A tyrosine on a helix near the C-terminus marks the site considered here, a mix of nonpolar and charged side chains on an odorant binding protein from Calyptratae flies. The binder is a 64-residue, two-helix minibinder. All structures and effects on binding are computed, not measured, and may be mistaken.

Target sequence: MKYFVALLVIVACVSAEEWKPKTADEIKTLRAACLQEHPLSEEQMNRMKVFDFPDEEAVRKYLMCTSEKMDVYCPHEGYHADRIAKQFKMDMVEDDVKKLAEDCISSNPKGDKANDVHVYEVHKCLMASEVGQKVKSYIKSRQEQLAKQA

Starting binder sequence: EEEEELKELEELLFEMQDFFISLAIIMISNNNDGDGEEAEKAEKMLDEAILLYLEVEKKIKKLQ

Here is the predicted structure of the unmutated complex.
Amino acid sequence: MKYFVALLVIVACVSAEEWKPKTADEIKTLRAACLQEHPLSEEQMNRMKVFDFPDEEAVRKYLMCTSEKMDVYCPHEGYHADRIAKQFKMDMVEDDVKKLAEDCISSNPKGDKANDVHVYEVHKCLMASEVGQKVKSYIKSRQEQLAKQA
Amino acid sequence: EEEEELKELEELLFEMQDFFISLAIIMISNNNDGDGEEAEKAEKMLDEAILLYLEVEKKIKKLQ
């Protein structure tokens, strides 16, 4: 009886502390949950389709929601630049992506800002960085490639 | 009814676009970490989402 309880506690603690990059299915689910919690207007969605992120409360809270559910941001601990690097490195060197994330975090300190404002500023910095540009270029390239096959 | 259908198609396009970004990042990251199965799954999901996006875009242009 006692050994069952001790074993369960040990397994739970190990599982709860180990972080892994989110899978495609996990990201699909967490983004759907965040859209349900923070509905975006048609105008906001249309702008974000072309990677234009307006500085509006619903957009900021949506971005914070996704960052929290991906475990790359926490209101108490701030950003986990190592997790950002592992999740978003693409074909870049992981340590280079970590440095880009650290530079964006240090250039946009929280100070007395609300959490969603802080997240928004770091997000825009990351999307303007080399890693963000590669994401945009990759998606545009795949869209063009698949359009030719259709 | 055409206005409602167009609105529904535009909302679907946004959901697919945001999904593309997530899949592209996951696909490349997993390839660098050597998890070929998850990378293949993500790539297939991305291609399917892009193809659906292109079909929806064509339908929206017909309604305009």

Each variant is made from the incumbent, the best design so far, and compared with it. Swapped residues always belong to the binder, and the partners they touch belong to the target.

## Variant 1: K41M and I50E

Both swaps lie in helix 2, one removing a charge and the other adding one. The starting design has no reliable pose, so K41 and I50 have no known partners. Set against the incumbent, the variant is a weaker predicted binder. Its placement is also uncertain, leaving no contacts to explain the result.

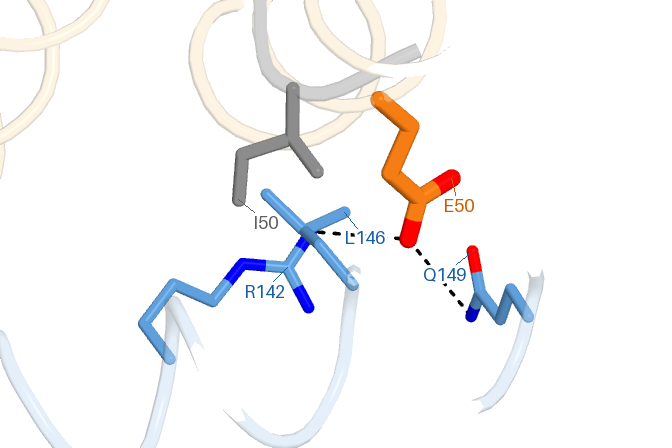
I50E near target R142, L146 and Q149, with the old binder laid onto the new pose; the old side chain is gray, the new one orange and target residues blue. Here and below, any dashes link polar atoms that lie close in one sampled model; only those that persist from model to model count as bonds in the text.

## Variant 2: L13I and I50V

L13I in helix 1 and I50V in helix 2 are conservative swaps of residues with no assignable contacts. Relative to the incumbent, they make a poorer binder in the model. The pose remains unsettled, and the cause is unclear.

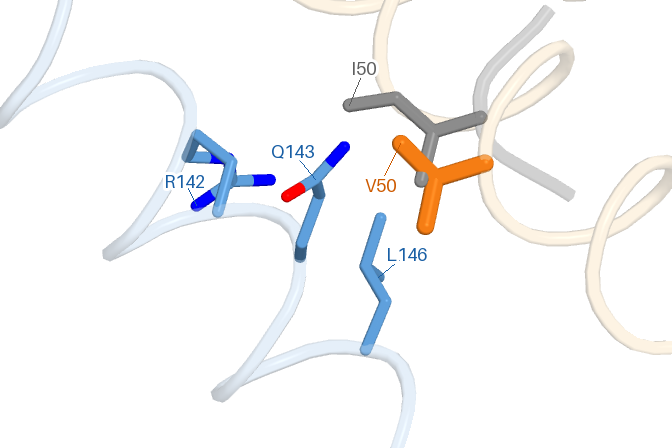
I50V with target R142, Q143 and L146.

## Variant 3: I28Y and L51V

I28Y adds an aromatic ring to helix 1, and L51V shortens a side chain in helix 2. Neither original residue has established partners. The variant is expected to bind less strongly than the incumbent. Again, no dependable complex emerges to interpret.

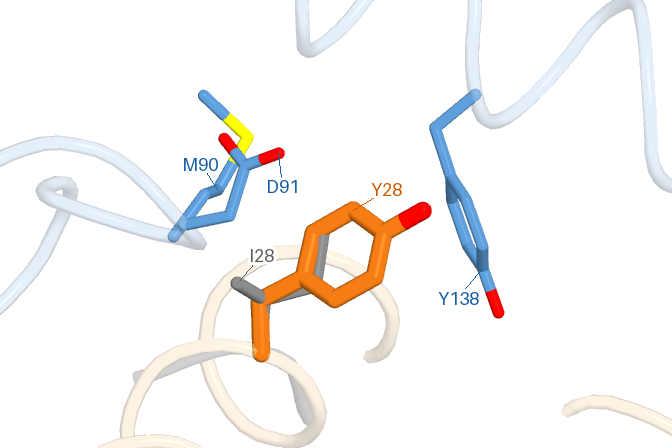
I28Y with target M90, D91 and Y138.

## Variant 4: Q17M and I21A

These swaps sit one turn apart in helix 1, at residues whose partners are likewise undefined. With them, the binder is predicted to hold the target more firmly, and both are carried forward. A credible pose appears, with M17 against K49 and A21 just grazing F51, V135 and I139. A flexible nonpolar chain beside a small residue may let the helix settle closer, although their contributions cannot be separated.

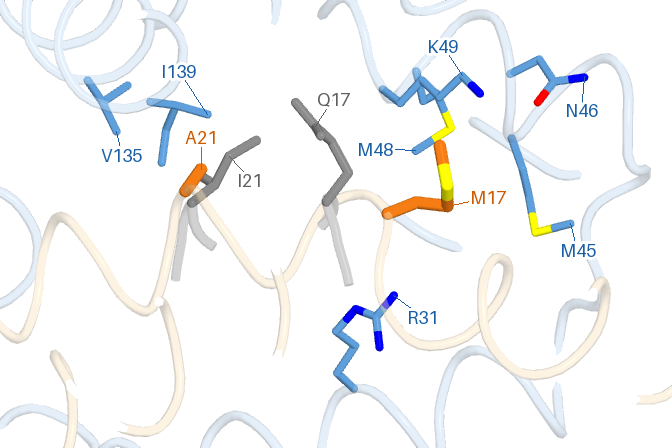
Q17M and I21A with target R31, M45, K49, V135 and I139.

## Variant 5: F14Y and L23I

In helix 1, F14 lies against L35, L40 and M45, while L23 touches target A24. If these swaps are made, the binder is expected to bind less strongly. The pose becomes uncertain again. A tyrosine hydroxyl may be hard to accommodate among nonpolar neighbors, but the β-branched I23 could also contribute.

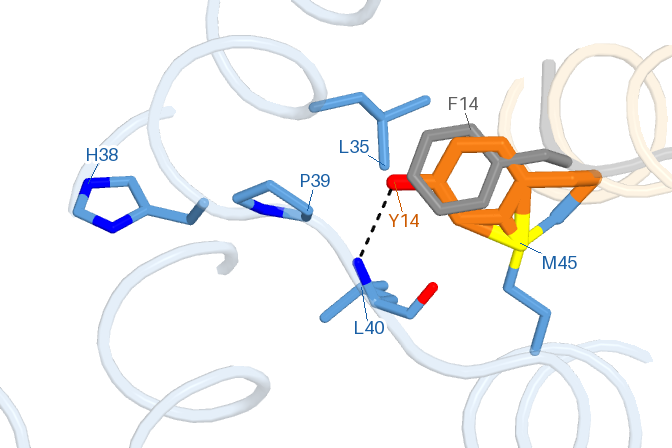
F14Y with target L35, L40 and M45.

## Variant 6: D18M, N32H and L54W

In helix 1, D18 forms a salt bridge with R31 and a hydrogen bond to Y62, and N32 touches D91. L54, in helix 2, meets L146 and A147. Set against the incumbent, this variant is a much stronger predicted binder, and all three swaps are kept.

M18 packs against R31 and F51, with a backbone hydrogen bond to R31. H32 stays on D91, W54 additionally reaches Q143, and binder M17 gains F51 and I139. Broader nonpolar packing plausibly outweighs the lost polar links, which include binder S29 to the M90 backbone and binder D33 to K89. No single swap can be credited.

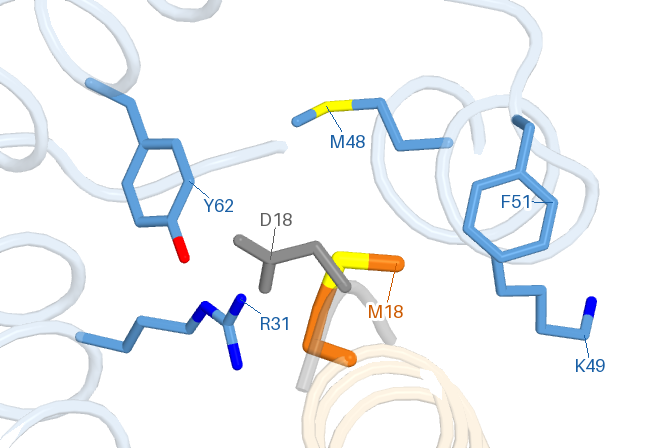
D18M with target R31, F51 and Y62.

## Variant 7: E11K and F14L

On helix 1, E11 rests on L35 and M45, and F14 spans L35, L40, M45, M48 and Y62. Relative to the incumbent, the swaps give a far poorer predicted binder. K11 finds no stable partner, and L14 retains only M45. Binder M18 picks up some of the vacated surface, but M17 loses F51 and I139. Leucine probably cannot fill the ring's space, though the charge reversal is not tested alone.

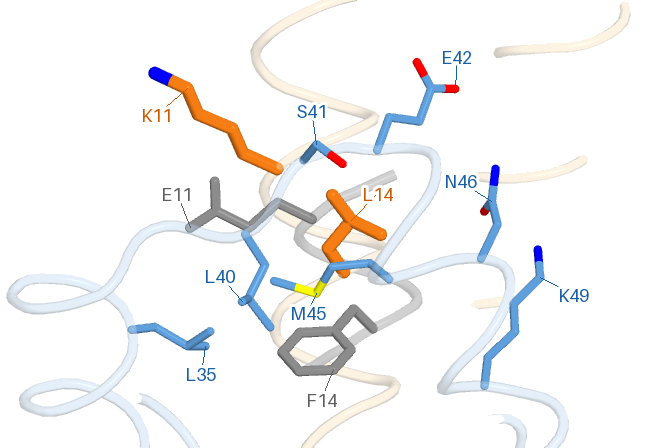
F14L and E11K with target L35, L40, E42 and M45.

## Variant 8: D47T and I50Q

In helix 2, D47 pairs with R142 and touches L146, while I50 lies across R142, Q143 and L146. The variant is computed to bind far less strongly than the incumbent. It has no reliable pose. Removing a charge pair and making the adjacent nonpolar contact polar probably unseats this helix.

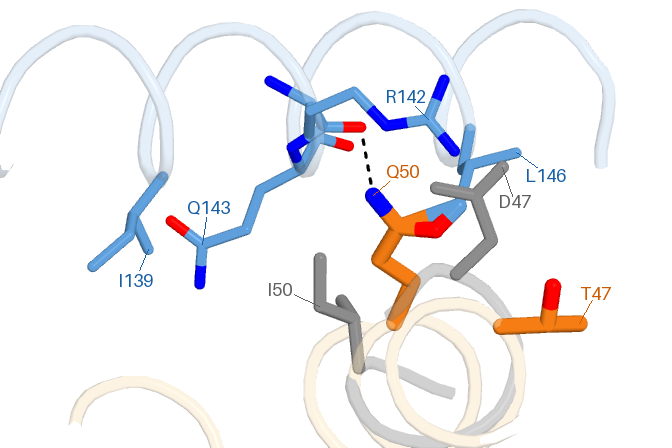
I50Q and D47T with target R142, Q143 and L146.

## Variant 9: I28N and I50V

I28 in helix 1 contacts M90, D91 and Y138, and I50 in helix 2 contacts R142, Q143 and L146. With these swaps, the modelled hold on the target is far looser. The binder can no longer be placed with confidence. Both swaps remove nonpolar surface, a likely cause, and every variant altering I50 so far has fared worse, always alongside another swap.

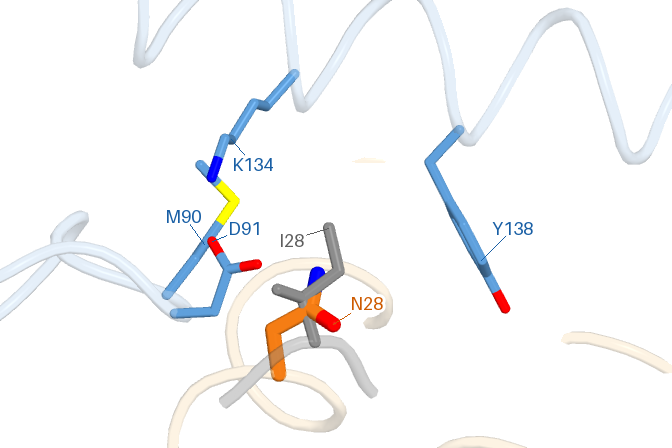
I28N with target M90, D91 and Y138.

## Variant 10: E11H and F20W

In helix 1, E11 touches L35 and M45, and F20 touches I139. If both are replaced in this way, predicted binding falls sharply. H11 keeps the same partners, but W20 meets Q143 instead of I139. Binder F14 loses Y62 and binder M17 loses F51, suggesting that the bulkier indole may shift the helix.

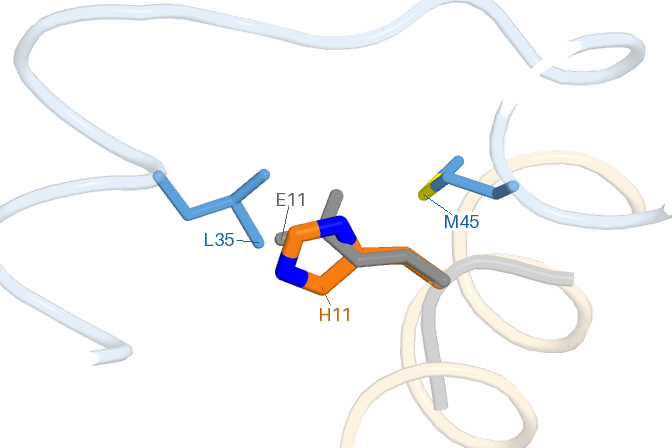
E11H with target L35 and M45.

## Variant 11: A21G and S29N

These helix 1 residues make only glancing contact, A21 with F51, V135 and I139, and S29 with M90. Set against the incumbent, the variant is a much weaker predicted binder. N29 donates hydrogen bonds to the Q87 and M90 backbone, but G21 no longer reaches F51, and binder M17 loses F51 and I139. Glycine may loosen the helix and its packing by more than the new bonds repay.

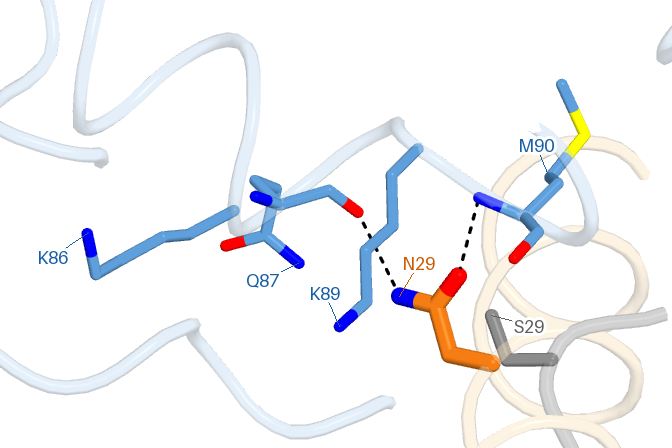
S29N with target Q87, K89 and M90.

## Variant 12: A24V and I28F

Binder A24 touches Y138, and I28, one turn along helix 1, meets M90, D91 and Y138. Relative to the incumbent, the swaps make a better predicted binder, and both are retained. V24 adds I139 and F28 adds K134, although binder E43 and L46 lose R142. Fuller nonpolar coverage around Y138 is the likely benefit. The tyrosine tried at position 28 came in a design without a settled pose, so it is not a direct comparison.

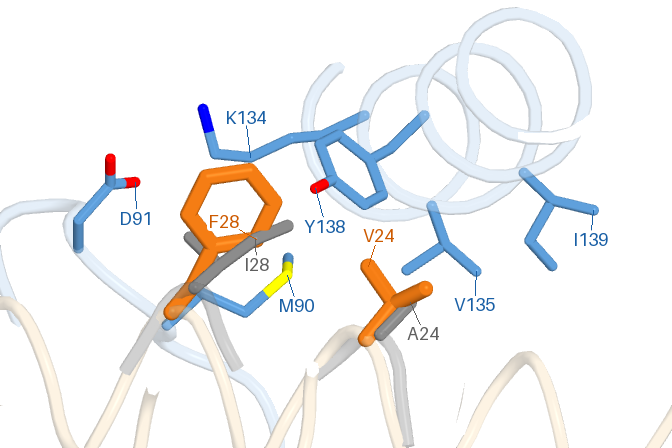
I28F and A24V with target M90, D91, K134, Y138 and I139.

## Variant 13: L6I and E11K

Early in helix 1, L6 has no stable partner, and E11 lies on L35 and M45. The variant is predicted to bind more strongly than the incumbent and replaces it. I6 merely brushes E42, and K11 keeps the glutamate's partners, so the contacts explain little. A positive charge near the acidic E42 may help. The result also points to F14L as the likelier liability in variant 7.

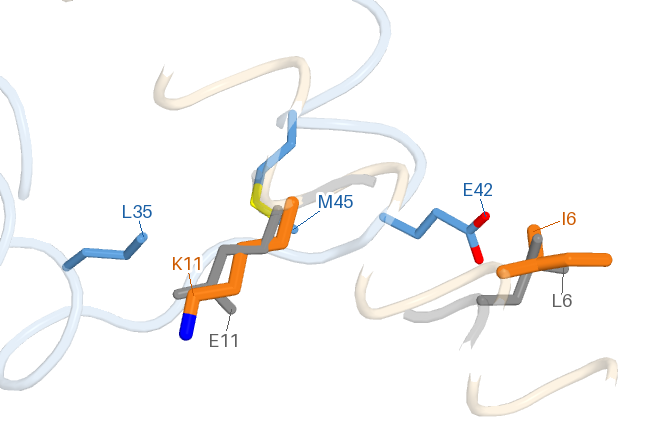
E11K and L6I with target L35, E42 and M45.

## Variant 14: F14L and L46I

F14 in helix 1 now contacts L35, L40, M45, M48, K49 and Y62, while L46 in helix 2 touches Y138. With these swaps, the binder is expected to hold the target much less firmly. I46 keeps Y138, but L14 reaches only L35 and M45. Binder M18 again moves toward M48 and Y62. The repeated pattern supports the inference that this hollow needs the full phenyl ring.

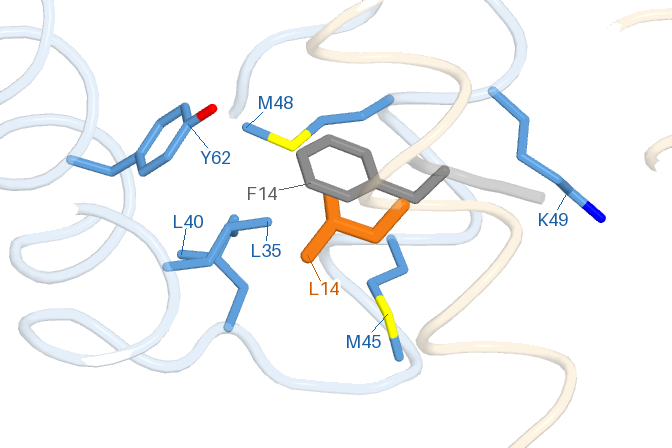
F14L with target L35, L40, M45, M48, K49 and Y62.

## Variant 15: F20Y and D47E

F20 in helix 1 rests on I139, and D47 in helix 2 pairs with R142 and touches L146. If these conservative swaps are made, the binder is predicted to bind far less strongly. Both new residues keep their partners, while binder L13 loses K49 and M17 loses I139. These modest shifts do not readily account for so large a drop.

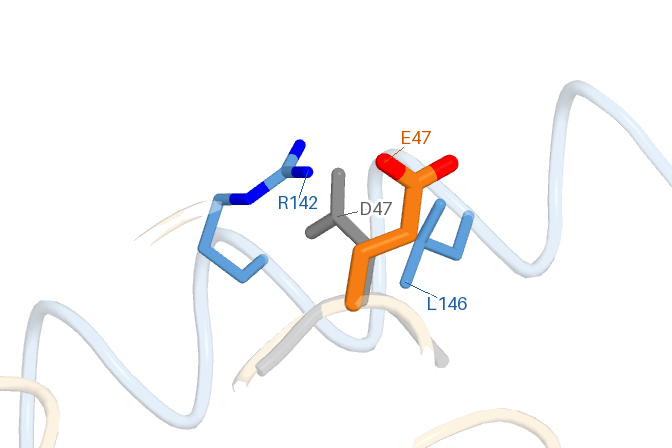
D47E with target R142 and L146.

## Variant 16: K11V and I25L

In helix 1, K11 lies along L35 and M45, and I25 fits among F88, M90 and V135. Set against the incumbent, the variant is a far weaker binder in the model. L25 keeps the same neighbors, V11 misses L35, and binder M18 loses F51. Valine's short reach and lower helix propensity may matter, as may leucine's different shape.

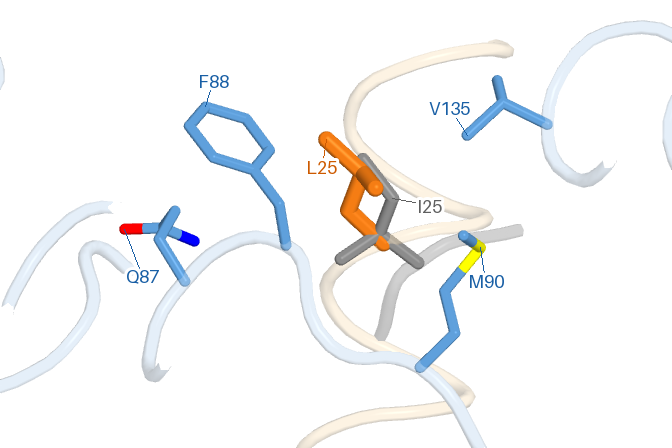
I25L with target F88, M90 and V135.

## Variant 17: M17F, L23I and E43D

In helix 1, M17 spans K49, F51 and I139, and L23 skims target A24. E43, in helix 2, lightly touches Y138. Relative to the incumbent, the swaps give a much poorer predicted binder. D43 gains a hydrogen bond to Y138, but F17 misses I139, I23 has no stable partner, and binder M18 loses F51. A rigid ring may fit less well than methionine, though L23I also featured in an earlier loss.

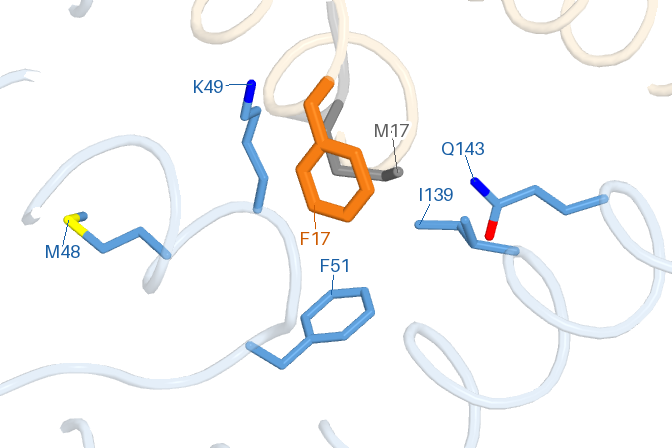
M17F with target K49, F51 and I139.

## Variant 18: K7E, A21F and W54D

In helix 1, K7 brushes E42, and A21 grazes F51, V135 and I139. W54, in helix 2, covers Q143, L146 and A147. The variant is computed to bind far less strongly than the incumbent. F21 packs against F51, M127 and V135, but E7 sits near the like-charged E42, and D54 makes no lasting contact. Repulsion and the lost indole could explain the drop, leaving the effect of F21 unresolved.

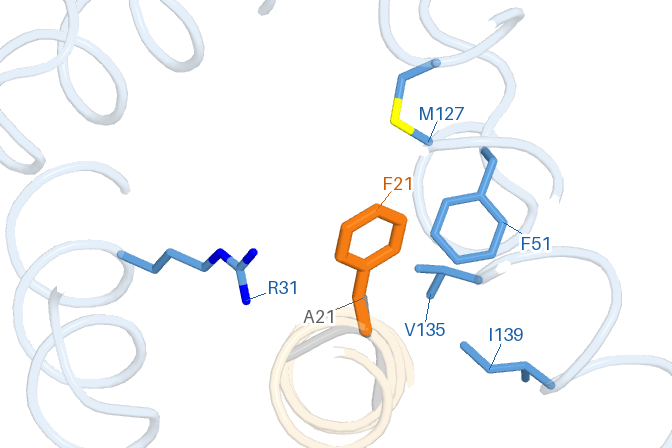
A21F with target F51, M127 and V135.

## Variant 19: M18D, A21I and L46F

Two helix 1 positions revert, with a further swap in helix 2. M18 contacts R31 and F51, A21 lightly meets F51, V135 and I139, and L46 touches Y138. With these swaps, the predicted hold is much weaker. D18 restores the R31 salt bridge and Y62 hydrogen bond but misses F51. I21 packs against F51 and V135, and F46 adds R142. Burying a carboxylate and crowding position 21 may cost more than these contacts return.

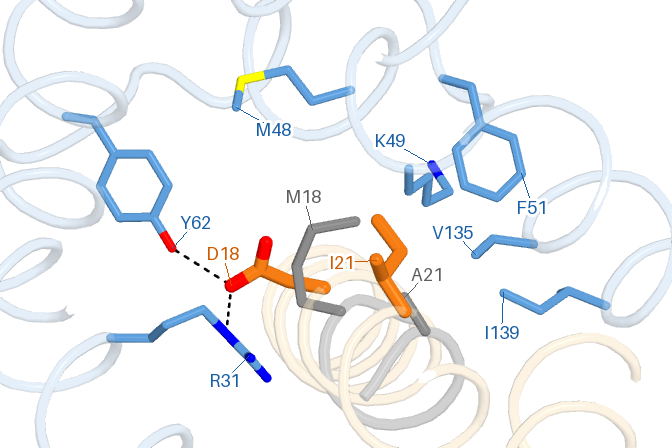
M18D and A21I with target R31, F51, Y62, V135 and I139.

## Final design

The best design is variant 13, which carries L6I, E11K, Q17M, D18M, I21A, A24V, I28F, N32H and L54W. It has a confidently modelled interface and is predicted to bind far more strongly than the start.

Final binder sequence: EEEEEIKELEKLLFEMMMFFASLVIIMFSNNHDGDGEEAEKAEKMLDEAILLYWEVEKKIKKLQ

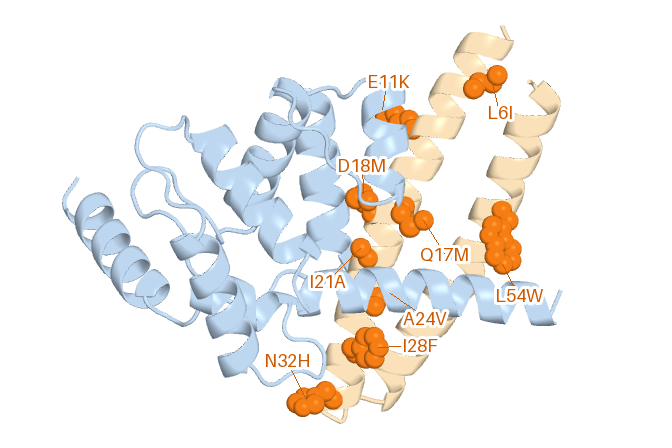
The final complex, with the target pale blue, the binder pale orange and side chains that differ from the start as orange spheres.

## What the target favors

The predictions favor a long, largely nonpolar face on helix 1. Binder F14 fills the hollow lined by L35, L40, M45, M48 and Y62, with K11 alongside. Flexible methionines at positions 17 and 18 cover F51 and the stems of K49 and R31, beside alanine at 21. F20 meets I139, I25 fits against F88, M90 and V135, and V24 and F28 flank Y138. On helix 2, the favored arrangement pairs D47 with R142 and lays I50 and W54 along the target surface around L146.

Because swaps always come in groups, these preferences are inferences. The predictions disfavor leucine or tyrosine at binder position 14, glycine at 21, smaller or polar replacements at 50, and added negative charge near target E42. Polar residues at 18, 28 and 54 also accompany weaker predicted binding, and extra hydrogen bonds or salt bridges do not appear to repay lost nonpolar packing.